# Shaping an antibody against peroxisomal protein 2

Our target is peroxisomal protein 2 from the fission yeast Schizosaccharomyces pombe. The site we are looking at is mostly helical, with some loop residues, and is rich in arginine and lysine.

Here is the target sequence: MTHNTMLQRFNGLLEPTHLYIVSVVAYSACNRPDKISGIAKEAMEHVGPSIYPKLREALVKSSPLVGFPRTINSLREMTTNIPPPFPDEFARAADADIDTGKRGKIYFEKTYGKVTQRVLRSMQSSSLDLANIALDYAYGKVLSFNEVVSPLETSLMIIAALVPQDVNPQLRGHLKGALNHGATKEQVMSARNIALEISKECGIQFKGDIETL

And here is our starting binder, an antibody Fv: VH: EVQLVQSGAEVKKPGSSVKVSCKASGGTFSDYAISWVRQAPGQGLEWMGVIIPIFGTANYAQKFQGRVTITADESTSTAYMELSSLRSEDTAVYYCARDLWFGEDYFDYWGQGTLVTVSS VL: NFMLTQPHSVSESPGKTVTISCTRSSGSIADNYVQWYQQRPGSAPTTVIYEDNQRPSGVPDRFSGSIDSSSNSASLTISGLKTEDEADYYCQSYDSSNHEWVFGGGTKLTVL

In silico complex, binder last:
Amino acid sequence: MTHNTMLQRFNGLLEPTHLYIVSVVAYSACNRPDKISGIAKEAMEHVGPSIYPKLREALVKSSPLVGFPRTINSLREMTTNIPPPFPDEFARAADADIDTGKRGKIYFEKTYGKVTQRVLRSMQSSSLDLANIALDYAYGKVLSFNEVVSPLETSLMIIAALVPQDVNPQLRGHLKGALNHGATKEQVMSARNIALEISKECGIQFKGDIETL
Amino acid sequence: EVQLVQSGAEVKKPGSSVKVSCKASGGTFSDYAISWVRQAPGQGLEWMGVIIPIFGTANYAQKFQGRVTITADESTSTAYMELSSLRSEDTAVYYCARDLWFGEDYFDYWGQGTLVTVSS
Amino acid sequence: NFMLTQPHSVSESPGKTVTISCTRSSGSIADNYVQWYQQRPGSAPTTVIYEDNQRPSGVPDRFSGSIDSSSNSASLTISGLKTEDEADYYCQSYDSSNHEWVFGGGTKLTVL
């Protein structure tokens, strides 16, 4: 028996579905799309084919954080090396008839709670347009869609995307925001620690210590 | 351990300027903001403004807009507050404080304070 | 702008409990977190309560914070008073409309 599986490597830190979401997103953020198909195969063997749409959605949801080029390459590794168990579809098709801007605002406010306005102001001080794009696009169209990847799972995915980028202020907000979306302290710290270990494996250099709760 | 160490006391004449420094250690400087707070003798605390080093942007209390400039030098992990057109009522202890600005909303560490005396 | 109003002074005997109020003049006290700072004579302030009711590491559990929306106020409660608690206490909250930190006027606590 080898110790190469994600499940063996990070035994007991997260339930398997959360582990696989965190792992694929952390490797994607590290620009290691070559790792994705192996993790996805392991996930399907252990959890079953129903995890494939969750991993795809987790990678799609990571795109405002990871960037489209790395996300495209990560998704291509999955589709090229694993026959999809289900037809692909427009997961957000029903969004055409709802106010996603309002959904995103509610999601942003739940993430940040009473510090919402100060966070919003800090983004606006850099760029009014960027703050609007973050609310309308990143939160509105992407992160607040939770029919495939839940708010809790989305928060763990966000942590996995941010750790490799060495952005402690934004990470700090989402470590606490994960608690607001129902994650336990243990789940948050496990996601952070898994992503940190993956980042070190991938050769990511950090300016200092990575934020904790 | 986190420390904020400020420059020494200054005596200034009315109409001049003062620049107080705040050197941070024990963390990653760009991960936090630095707020400035003053306290006139026998008086309460008064917020002056904040610098967010990662963005290089400063925000000022309305009362000080136009007279205060807050800057940061990441290479030395030092924030600066400069107050111009000094008046006798600007005599105060000036504090820097580490401001968690993103995701948490409080000051966790304070500098030791810098007395600025404005006298003719 | 809102103001945060505190009593000018309070006093109580060692071992007893005091409560220091912080009343917000406009808008809701519950809209923004409230912090409490302790300042001993000749020293810089230190944080004793953050985010309404949280204690930093090293602050004893006899310090507690609370919010009362009906009186539009925050409170700092110190039980089991010790002579070392004699200090000035300031509340603080964020003014989202003007993007400024607001401090209360301060309360001198005397432990007799």
């Amino acid at each position: 028996m080898t110790h190469n599986t994600m499940l063996q490597r990070f035994n007991g830190l997260l339930e398997p579905t959360h582990l696989y979401i965190v792992s694929v997103v952390a490797y994607s953020a590290c620009n290691r799309p070559d790792k994705i198909s192996g993790i996805a195969k392991e996930a399907m063997e252990h959890v079953g084919p129903s995890i494939y749409p969750k991993l795809r959605e987790a990678l799609v949801k990571s795109s405002p954080l990871v960037g489209f080029p790395r996300t495209i390459n990560s998704l291509r590794e999955m589709t090229t090396n694993i026959p999809p168990p289900f037809p692909d579809e427009f997961a957000r098709a029903a969004d055409a008839d709802i106010d996603t801007g309002k959904r995103g605002k509610i999601y942003f406010e739940k993430t940040y709670g009473k510090v919402t306005q100060r966070v919003l102001r800090s983004m606006q001080s850099s760029s009014l347009d960027l703050a609007n794009i973050a609310l309308d696009y990143a939160y509105g169209k992407v992160l607040s869609f939770n029919e495939v990847v839940s708010p809790l799972e989305t928060s763990l995915m966000i942590i996995a995307a941010l750790v490799p980028q060495d952005v402690n202020p934004q990470l700090r907000g989402h470590l606490k925001g994960a608690l607001n979306h129902g994650a336990t302290k243990e789940q948050v710290m496990s996601a952070r620690n898994i992503a940190l270990e993956i980042s070190k494996e991938c050769g990511i250099q950090f300016k200092g210590d990575i934020e904790t709760l | 351990e986190v420390q904020l160490v400020q420059s020494g006391a200054e005596v200034k004449k009315p109409g001049s300027s003062v620049k107080v420094s705040c050197k941070a250690s024990g963390g990653t400087f760009s991960d936090y903001a630095i707020s400035w707070v003053r306290q006139a003798p026998g008086q309460g605390l008064e917020w002056m403004g904040v610098i967010i080093p990662i963005f290089g942007t400063a925000n000022y209390a309305q009362k000080f807009q136009g007279r205060v400039t807050i800057t940061a030098d990441e290479s030395t992990s030092t924030a600066y507050m400069e107050l111009s057109s000094l008046r006798s009522e600007d005599t105060a202890v000036y504090y820097c404080a580490r401001d968690l600005w993103f995701g948490e909303d409080y000051f966790d560490y304070w500098g030791q304070g810098t007395l600025v005396t404005v006298s003719s | 702008n809102f103001m945060l109003t505190q009593p000018h002074s309070v006093s109580e005997s060692p071992g007893k409990t005091v409560t220091i109020s912080c009343t917000r003049s406009s808008g809701s006290i519950a809209d923004n977190y409230v912090q409490w700072y302790q300042q001993r004579p000749g020293s810089a302030p230190t944080t004793v309560i953050y985010e309404d009711n949280q204690r930093p590491s090293g602050v004893p559990d006899r310090f507690s914070g609370s919010i009362d929306s009906s009186s539009n106020s925050a409170s700092l409660t110190i039980s089991g008073l010790k002579t070392e608690d004699e200090a000035d206490y300031y509340c603080q909250s964020y003014d989202s409309s003007n993007h400024e930190w607001v401090f209360g006027g301060g309360t001198k606590l005397t432990v007799l």

Every structure and outcome here is computed, and none comes from an experiment. Binder residues are labelled VH or VL and numbered sequentially along each chain, not by an antibody scheme. Each design makes swaps in the best binder so far, the incumbent, and is judged against it.

## 1. VH L100Y

We begin in CDR-H3, where VH L100 hydrogen-bonds through its backbone to target R172. L100Y leaves us with a weaker predicted binder, so the starting design stays.

The tyrosine lies against R172, but the backbone bond disappears and VH Y32 loses its own contact with that arginine. Perhaps an aromatic ring is too bulky here.

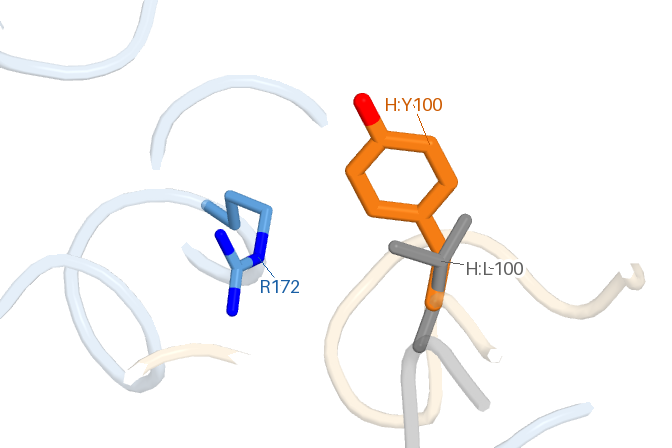
VH L100Y beside target R172, with the old side chain gray, the new one orange and the target blue. In every panel, a dashed line is a polar contact in that particular model; a bond that most other predictions lack is treated as absent in the text.

## 2. VH T28R/G103S/E104Y

VH T28 rests on target K207, VH G103 only grazes the site, and VH E104 lies against target R172 and K176. The triple change is predicted to be neutral for binding, and we keep the incumbent.

The new arginine forms a salt bridge with target D166, the serine hydrogen-bonds to target G173 and K176, and the tyrosine keeps the glutamate's partners. However, VH D99 loses its salt bridge to target R118, so gains and losses may cancel.

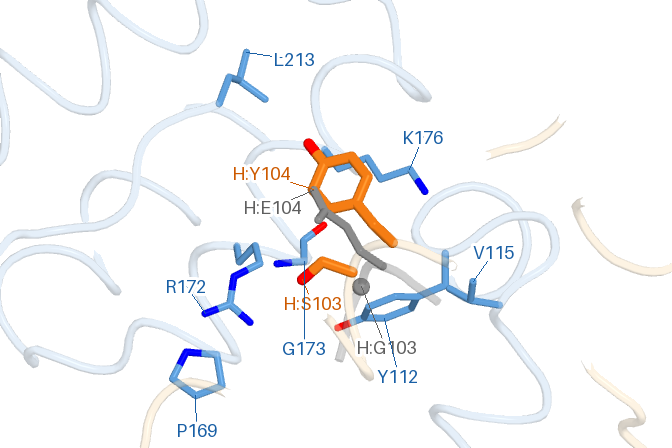
VH G103S/E104Y with target residues including R172, G173 and K176.

## 3. VH V50Y

In CDR-H2, VH V50 just brushes target R118. The V50Y variant is expected to keep the incumbent's affinity and is not carried forward.

Tyrosine engages R118 no more than valine does. Contacts shift elsewhere in both directions, but this position seems peripheral.

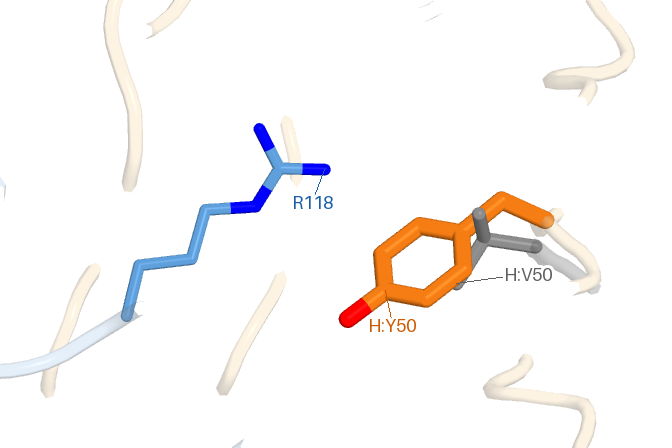
VH V50Y beside target R118.

## 4. VH F55S/F102I

VH F55 skims the surface, while VH F102 nestles among target Y112, V119, P169 and Q170. The modelled grip of this variant neither tightens nor loosens, so the incumbent stands.

Of those four partners, isoleucine keeps only P169, though its backbone bonds to target R172. A new hydrogen bond from VH Y32 to target E211 may help offset the lost packing.

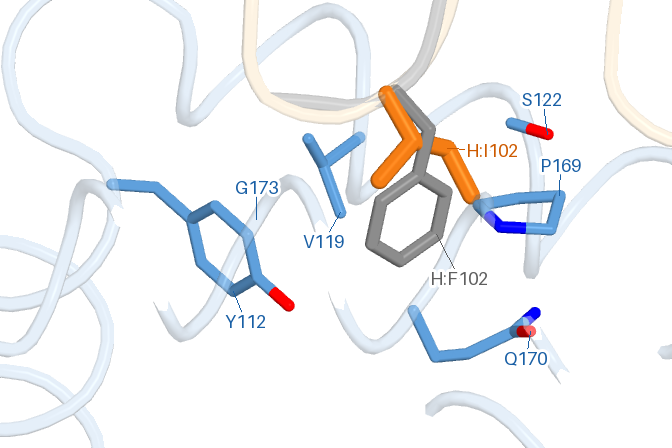
VH F102I with target residues including Y112, V119, P169 and Q170.

## 5. VH T28R/E104Y

Recall that VH T28 touches target K207, and VH E104 touches target R172 and K176. If T28R/E104Y is made, binding is predicted to be better. This is our new incumbent.

The arginine pairs with target D166, and the tyrosine lies against both basic side chains, a natural setting for an aromatic ring. We cannot divide the credit between them. But design 2 differs only by G103S, which suggests that the serine cancels their benefit. With glycine there, the VH D99 salt bridge survives.

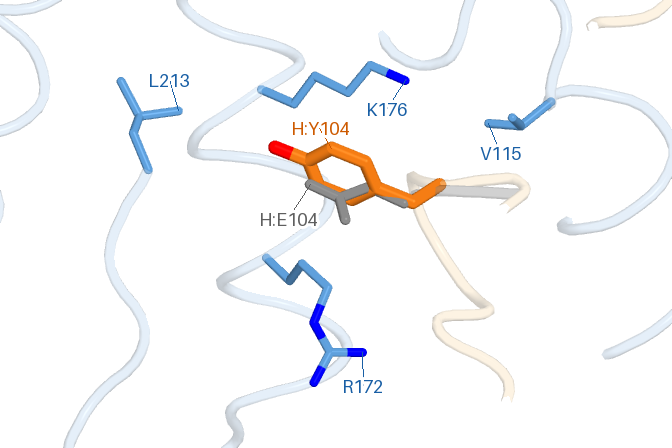
VH E104Y with target V115, R172, K176 and L213.

## 6. VH W101Y/F102W and VL Y33W

VH W101 contacts target P169 and R172, VH F102 occupies the patch around target Y112 and V119, and VL Y33 covers target K114 and V115. In the model, these swaps seem to leave affinity intact, and the incumbent stays.

VH Y101 keeps the old contacts. VH W102 adds a hydrogen bond to target Y112 and reaches target S122 and M123, while VL W33 lets go of V115. A gain on one chain may be spent on the other.

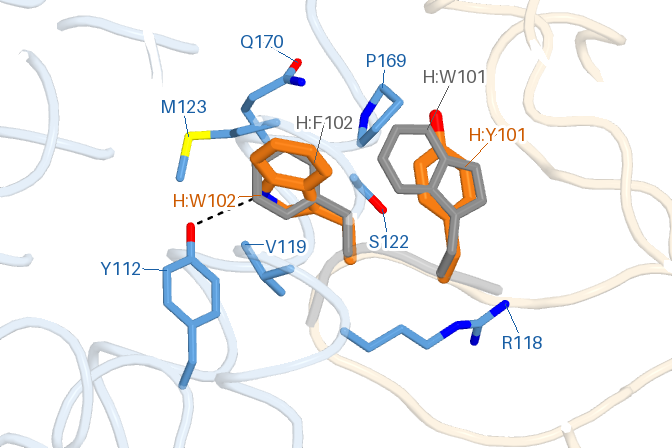
VH W101Y/F102W with target residues including Y112, S122, M123 and P169.

## 7. VH I54N/Y104W and VL N32E

VH I54 leans on target P169, VH Y104 on target R172 and K176, and VL N32 scarcely reaches target K114. These swaps leave an equally good predicted binder, and we set it aside.

The tryptophan adds hydrogen bonds and reaches target L213. Meanwhile, the asparagine gives up P169, and VH F102 slips off target Y112 and V119. This looks like another trade.

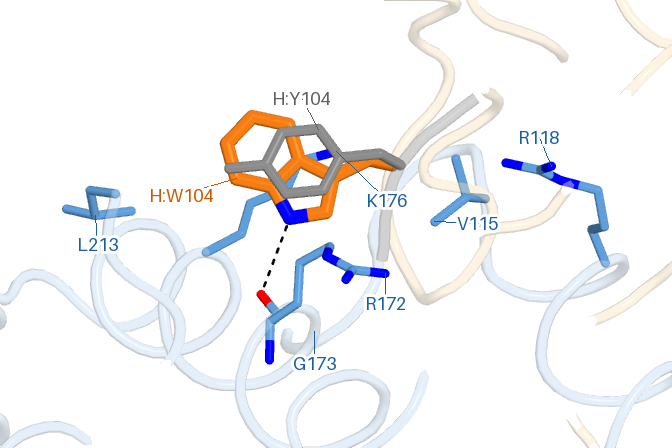
VH Y104W with target residues including R118, R172, K176 and L213.

## 8. VH R28K

VH R28 pairs with target D166 and rests on target K207. The R28K change is computed to be neutral for binding, so arginine remains.

Lysine makes the same contacts, suggesting that either long, positive side chain can serve this aspartate.

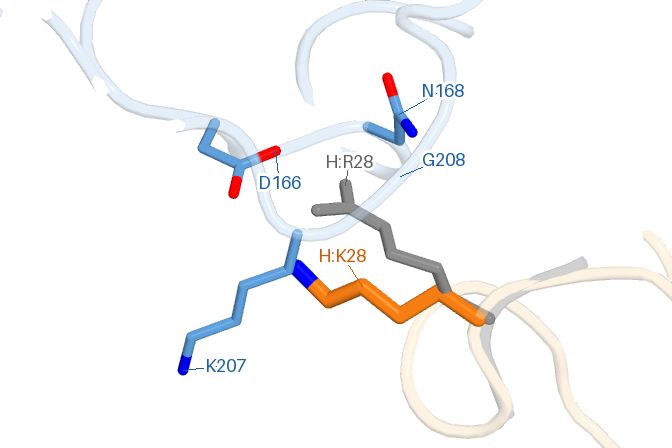
VH R28K with target D166, N168, K207 and G208.

## 9. VH R28S/W101Y/F102W

Here VH R28 starts on target D166 and K207, VH W101 on target P169 and R172, and VH F102 in the patch around target Y112. The variant is predicted to gain a little affinity, and it becomes the incumbent.

Serine makes no lasting contact, and tyrosine stays on P169. VH W102 again hydrogen-bonds to Y112 and extends to target S122 and M123. The larger ring, with its NH donor, plausibly fills the patch well enough to outweigh the lost salt bridge, although no swap is isolated.

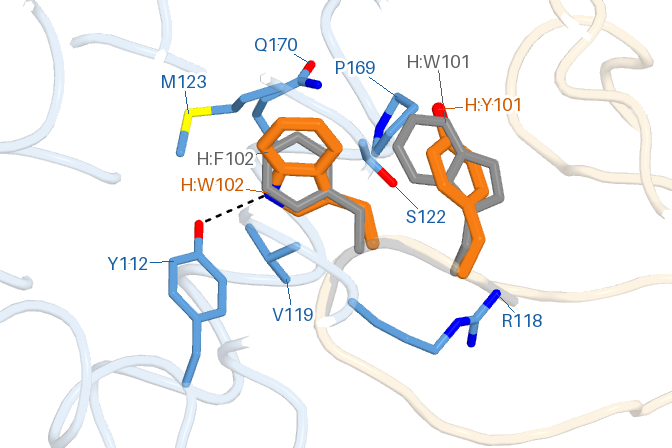
VH W101Y/F102W with target residues including Y112, V119, M123 and P169.

## 10. VH F55S/N59W and VL D31Q/N32D/S96Q

VL S96 sits against target Q117. The other four residues make only glancing contact, the VH pair around target R121 and S125 and the VL pair at target K114. The predicted grip neither tightens nor loosens, and the incumbent holds.

VL Q96 still touches Q117, and the other replacements remain at the fringe, which probably explains why so little changes.

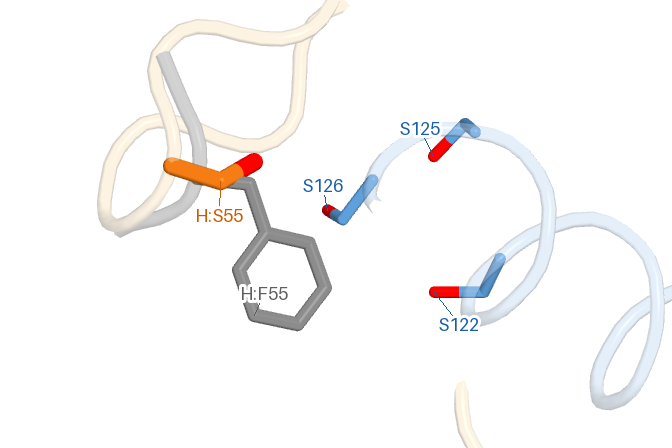
VH F55S with target S122, S125 and S126.

## 11. VH T57N/W102F and VL A30L/D52E/S96T

VH T57 grazes target S125, and VH W102 bonds to target Y112. VL A30 and D52 hold target K114, and VL S96 touches target Q117. If these swaps are made, binding is expected to be poorer, so none is kept.

The VL contacts persist, and VH N57 even gains a hydrogen bond to S125. But VH F102 loses target Y112 and M123. That is a plausible cause, consistent with design 9, though five simultaneous swaps leave room for doubt.

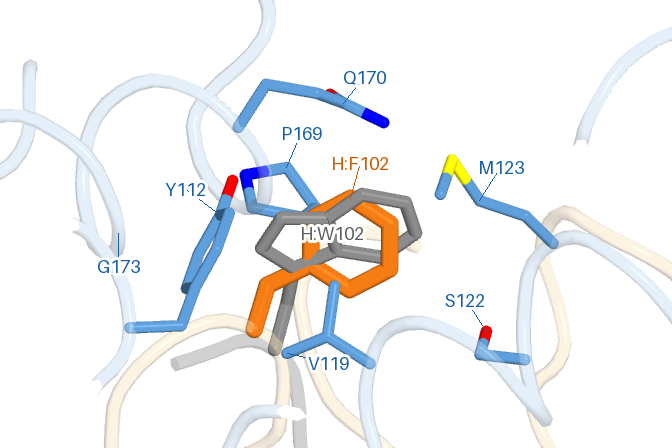
VH W102F with target residues including Y112, M123 and G173.

## 12. VH G27Y/S28R/F55G/T57A/L100I

VH G27 and S28 have no stable partners, VH F55 and T57 hover near target S125, and VH L100 both touches and hydrogen-bonds to target R172. Together, the swaps seem to enhance predicted affinity slightly, giving us a new incumbent.

VH R28 restores the salt bridge to target D166 and lies against target K207 and G208. VH I100 stays on R172 without the backbone bond, and the other three make no steady contact. The salt bridge is the most visible explanation, but that remains an inference.

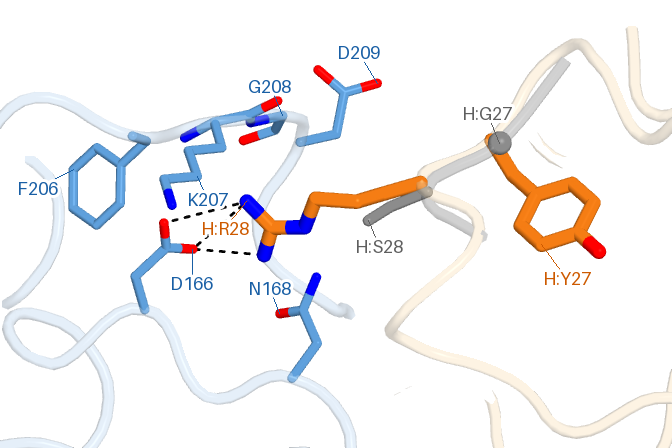
VH G27Y/S28R with target residues including D166, K207 and G208.

## 13. VL S96Y

Over in CDR-L3, VL S96 touches target Q117. S96Y leaves the binder equally good in the prediction, so serine stays.

The tyrosine adds a hydrogen bond to the backbone of target K114 and leans on target R118. The contacts do not explain why this brings no benefit.

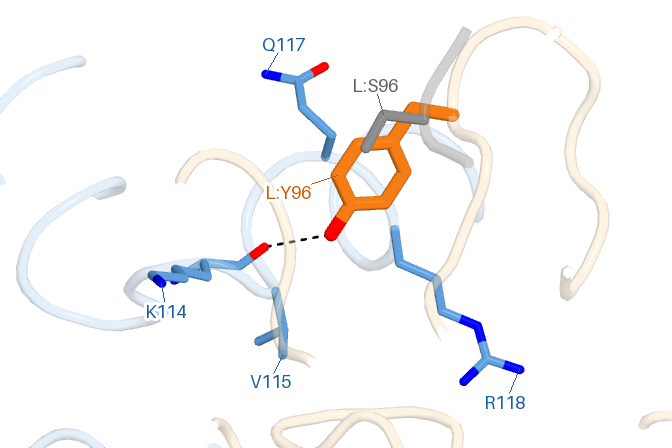
VL S96Y with target K114, V115, Q117 and R118.

## 14. VH I100L/Y104W/D105E

VH I100 touches target R172, VH Y104 spans target R172 and K176, and VH D105 rests on target V115 while pairing with target R118. This change is predicted to hurt binding, and we keep the incumbent.

VH E105 retains V115 but loses the salt bridge, perhaps because the extra methylene misplaces its charge. The leucine trades R172 for a backbone bond to R118, and the tryptophan keeps the tyrosine's partners. Both have been tolerated in other designs, so suspicion falls on D105E, without proof.

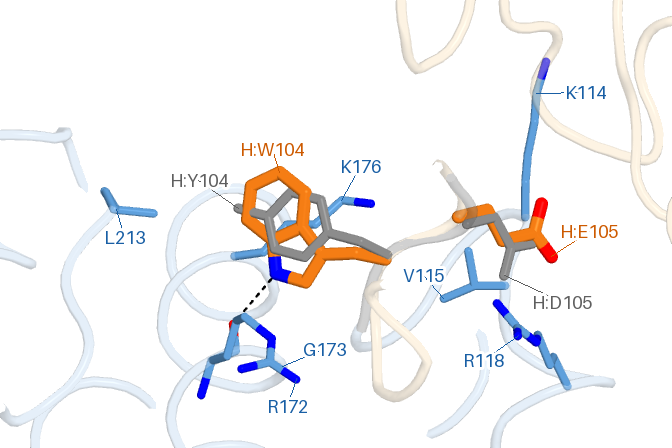
VH Y104W/D105E with target residues including V115, R118, R172 and K176.

## What this target wants

Our best binder is design 12, predicted to bind far better than the start. It carries VH G27Y/T28R/F55G/T57A/L100I/W101Y/F102W/E104Y, with VL unchanged.

Here is its sequence: VH: EVQLVQSGAEVKKPGSSVKVSCKASGYRFSDYAISWVRQAPGQGLEWMGVIIPIGGAANYAQKFQGRVTITADESTSTAYMELSSLRSEDTAVYYCARDIYWGYDYFDYWGQGTLVTVSS VL: NFMLTQPHSVSESPGKTVTISCTRSSGSIADNYVQWYQQRPGSAPTTVIYEDNQRPSGVPDRFSGSIDSSSNSASLTISGLKTEDEADYYCQSYDSSNHEWVFGGGTKLTVL

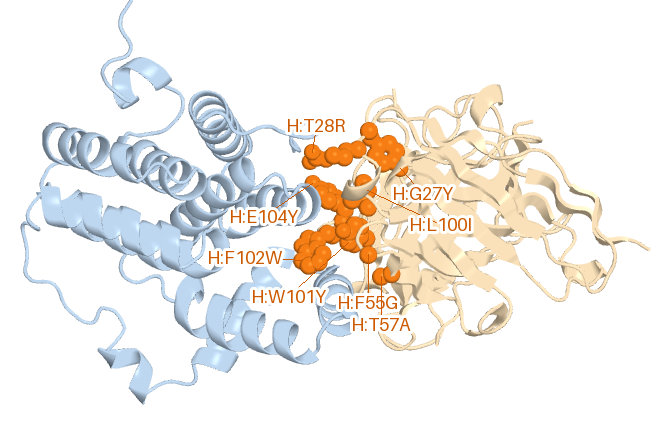
The whole final complex, with the target pale blue, the binder pale orange and side chains that differ from the start as orange spheres.

The predictions favor an interface centered on CDR-H3. They point to tryptophan at VH 102 reaching target Y112 and M123, an aromatic at VH 101 on target P169, and tyrosine at VH 104 against target R172 and K176. In CDR-H1, a positive side chain at VH 28 complements target D166. Most of these preferences are inferred from grouped swaps.

The favored designs also keep acidic partners for the target's basic residues: VH D99 and D105 for R118, VL E51 for K176, and VL D52 for K114.

Finally, the predictions argue for leucine or isoleucine over tyrosine at VH 100, for glycine over serine at VH 103 and, less certainly, against lengthening VH D105. Extra bulk at VH 50 or VL 96 brings no predicted gain. New contacts seem worth most when the central packing and salt bridges stay in place.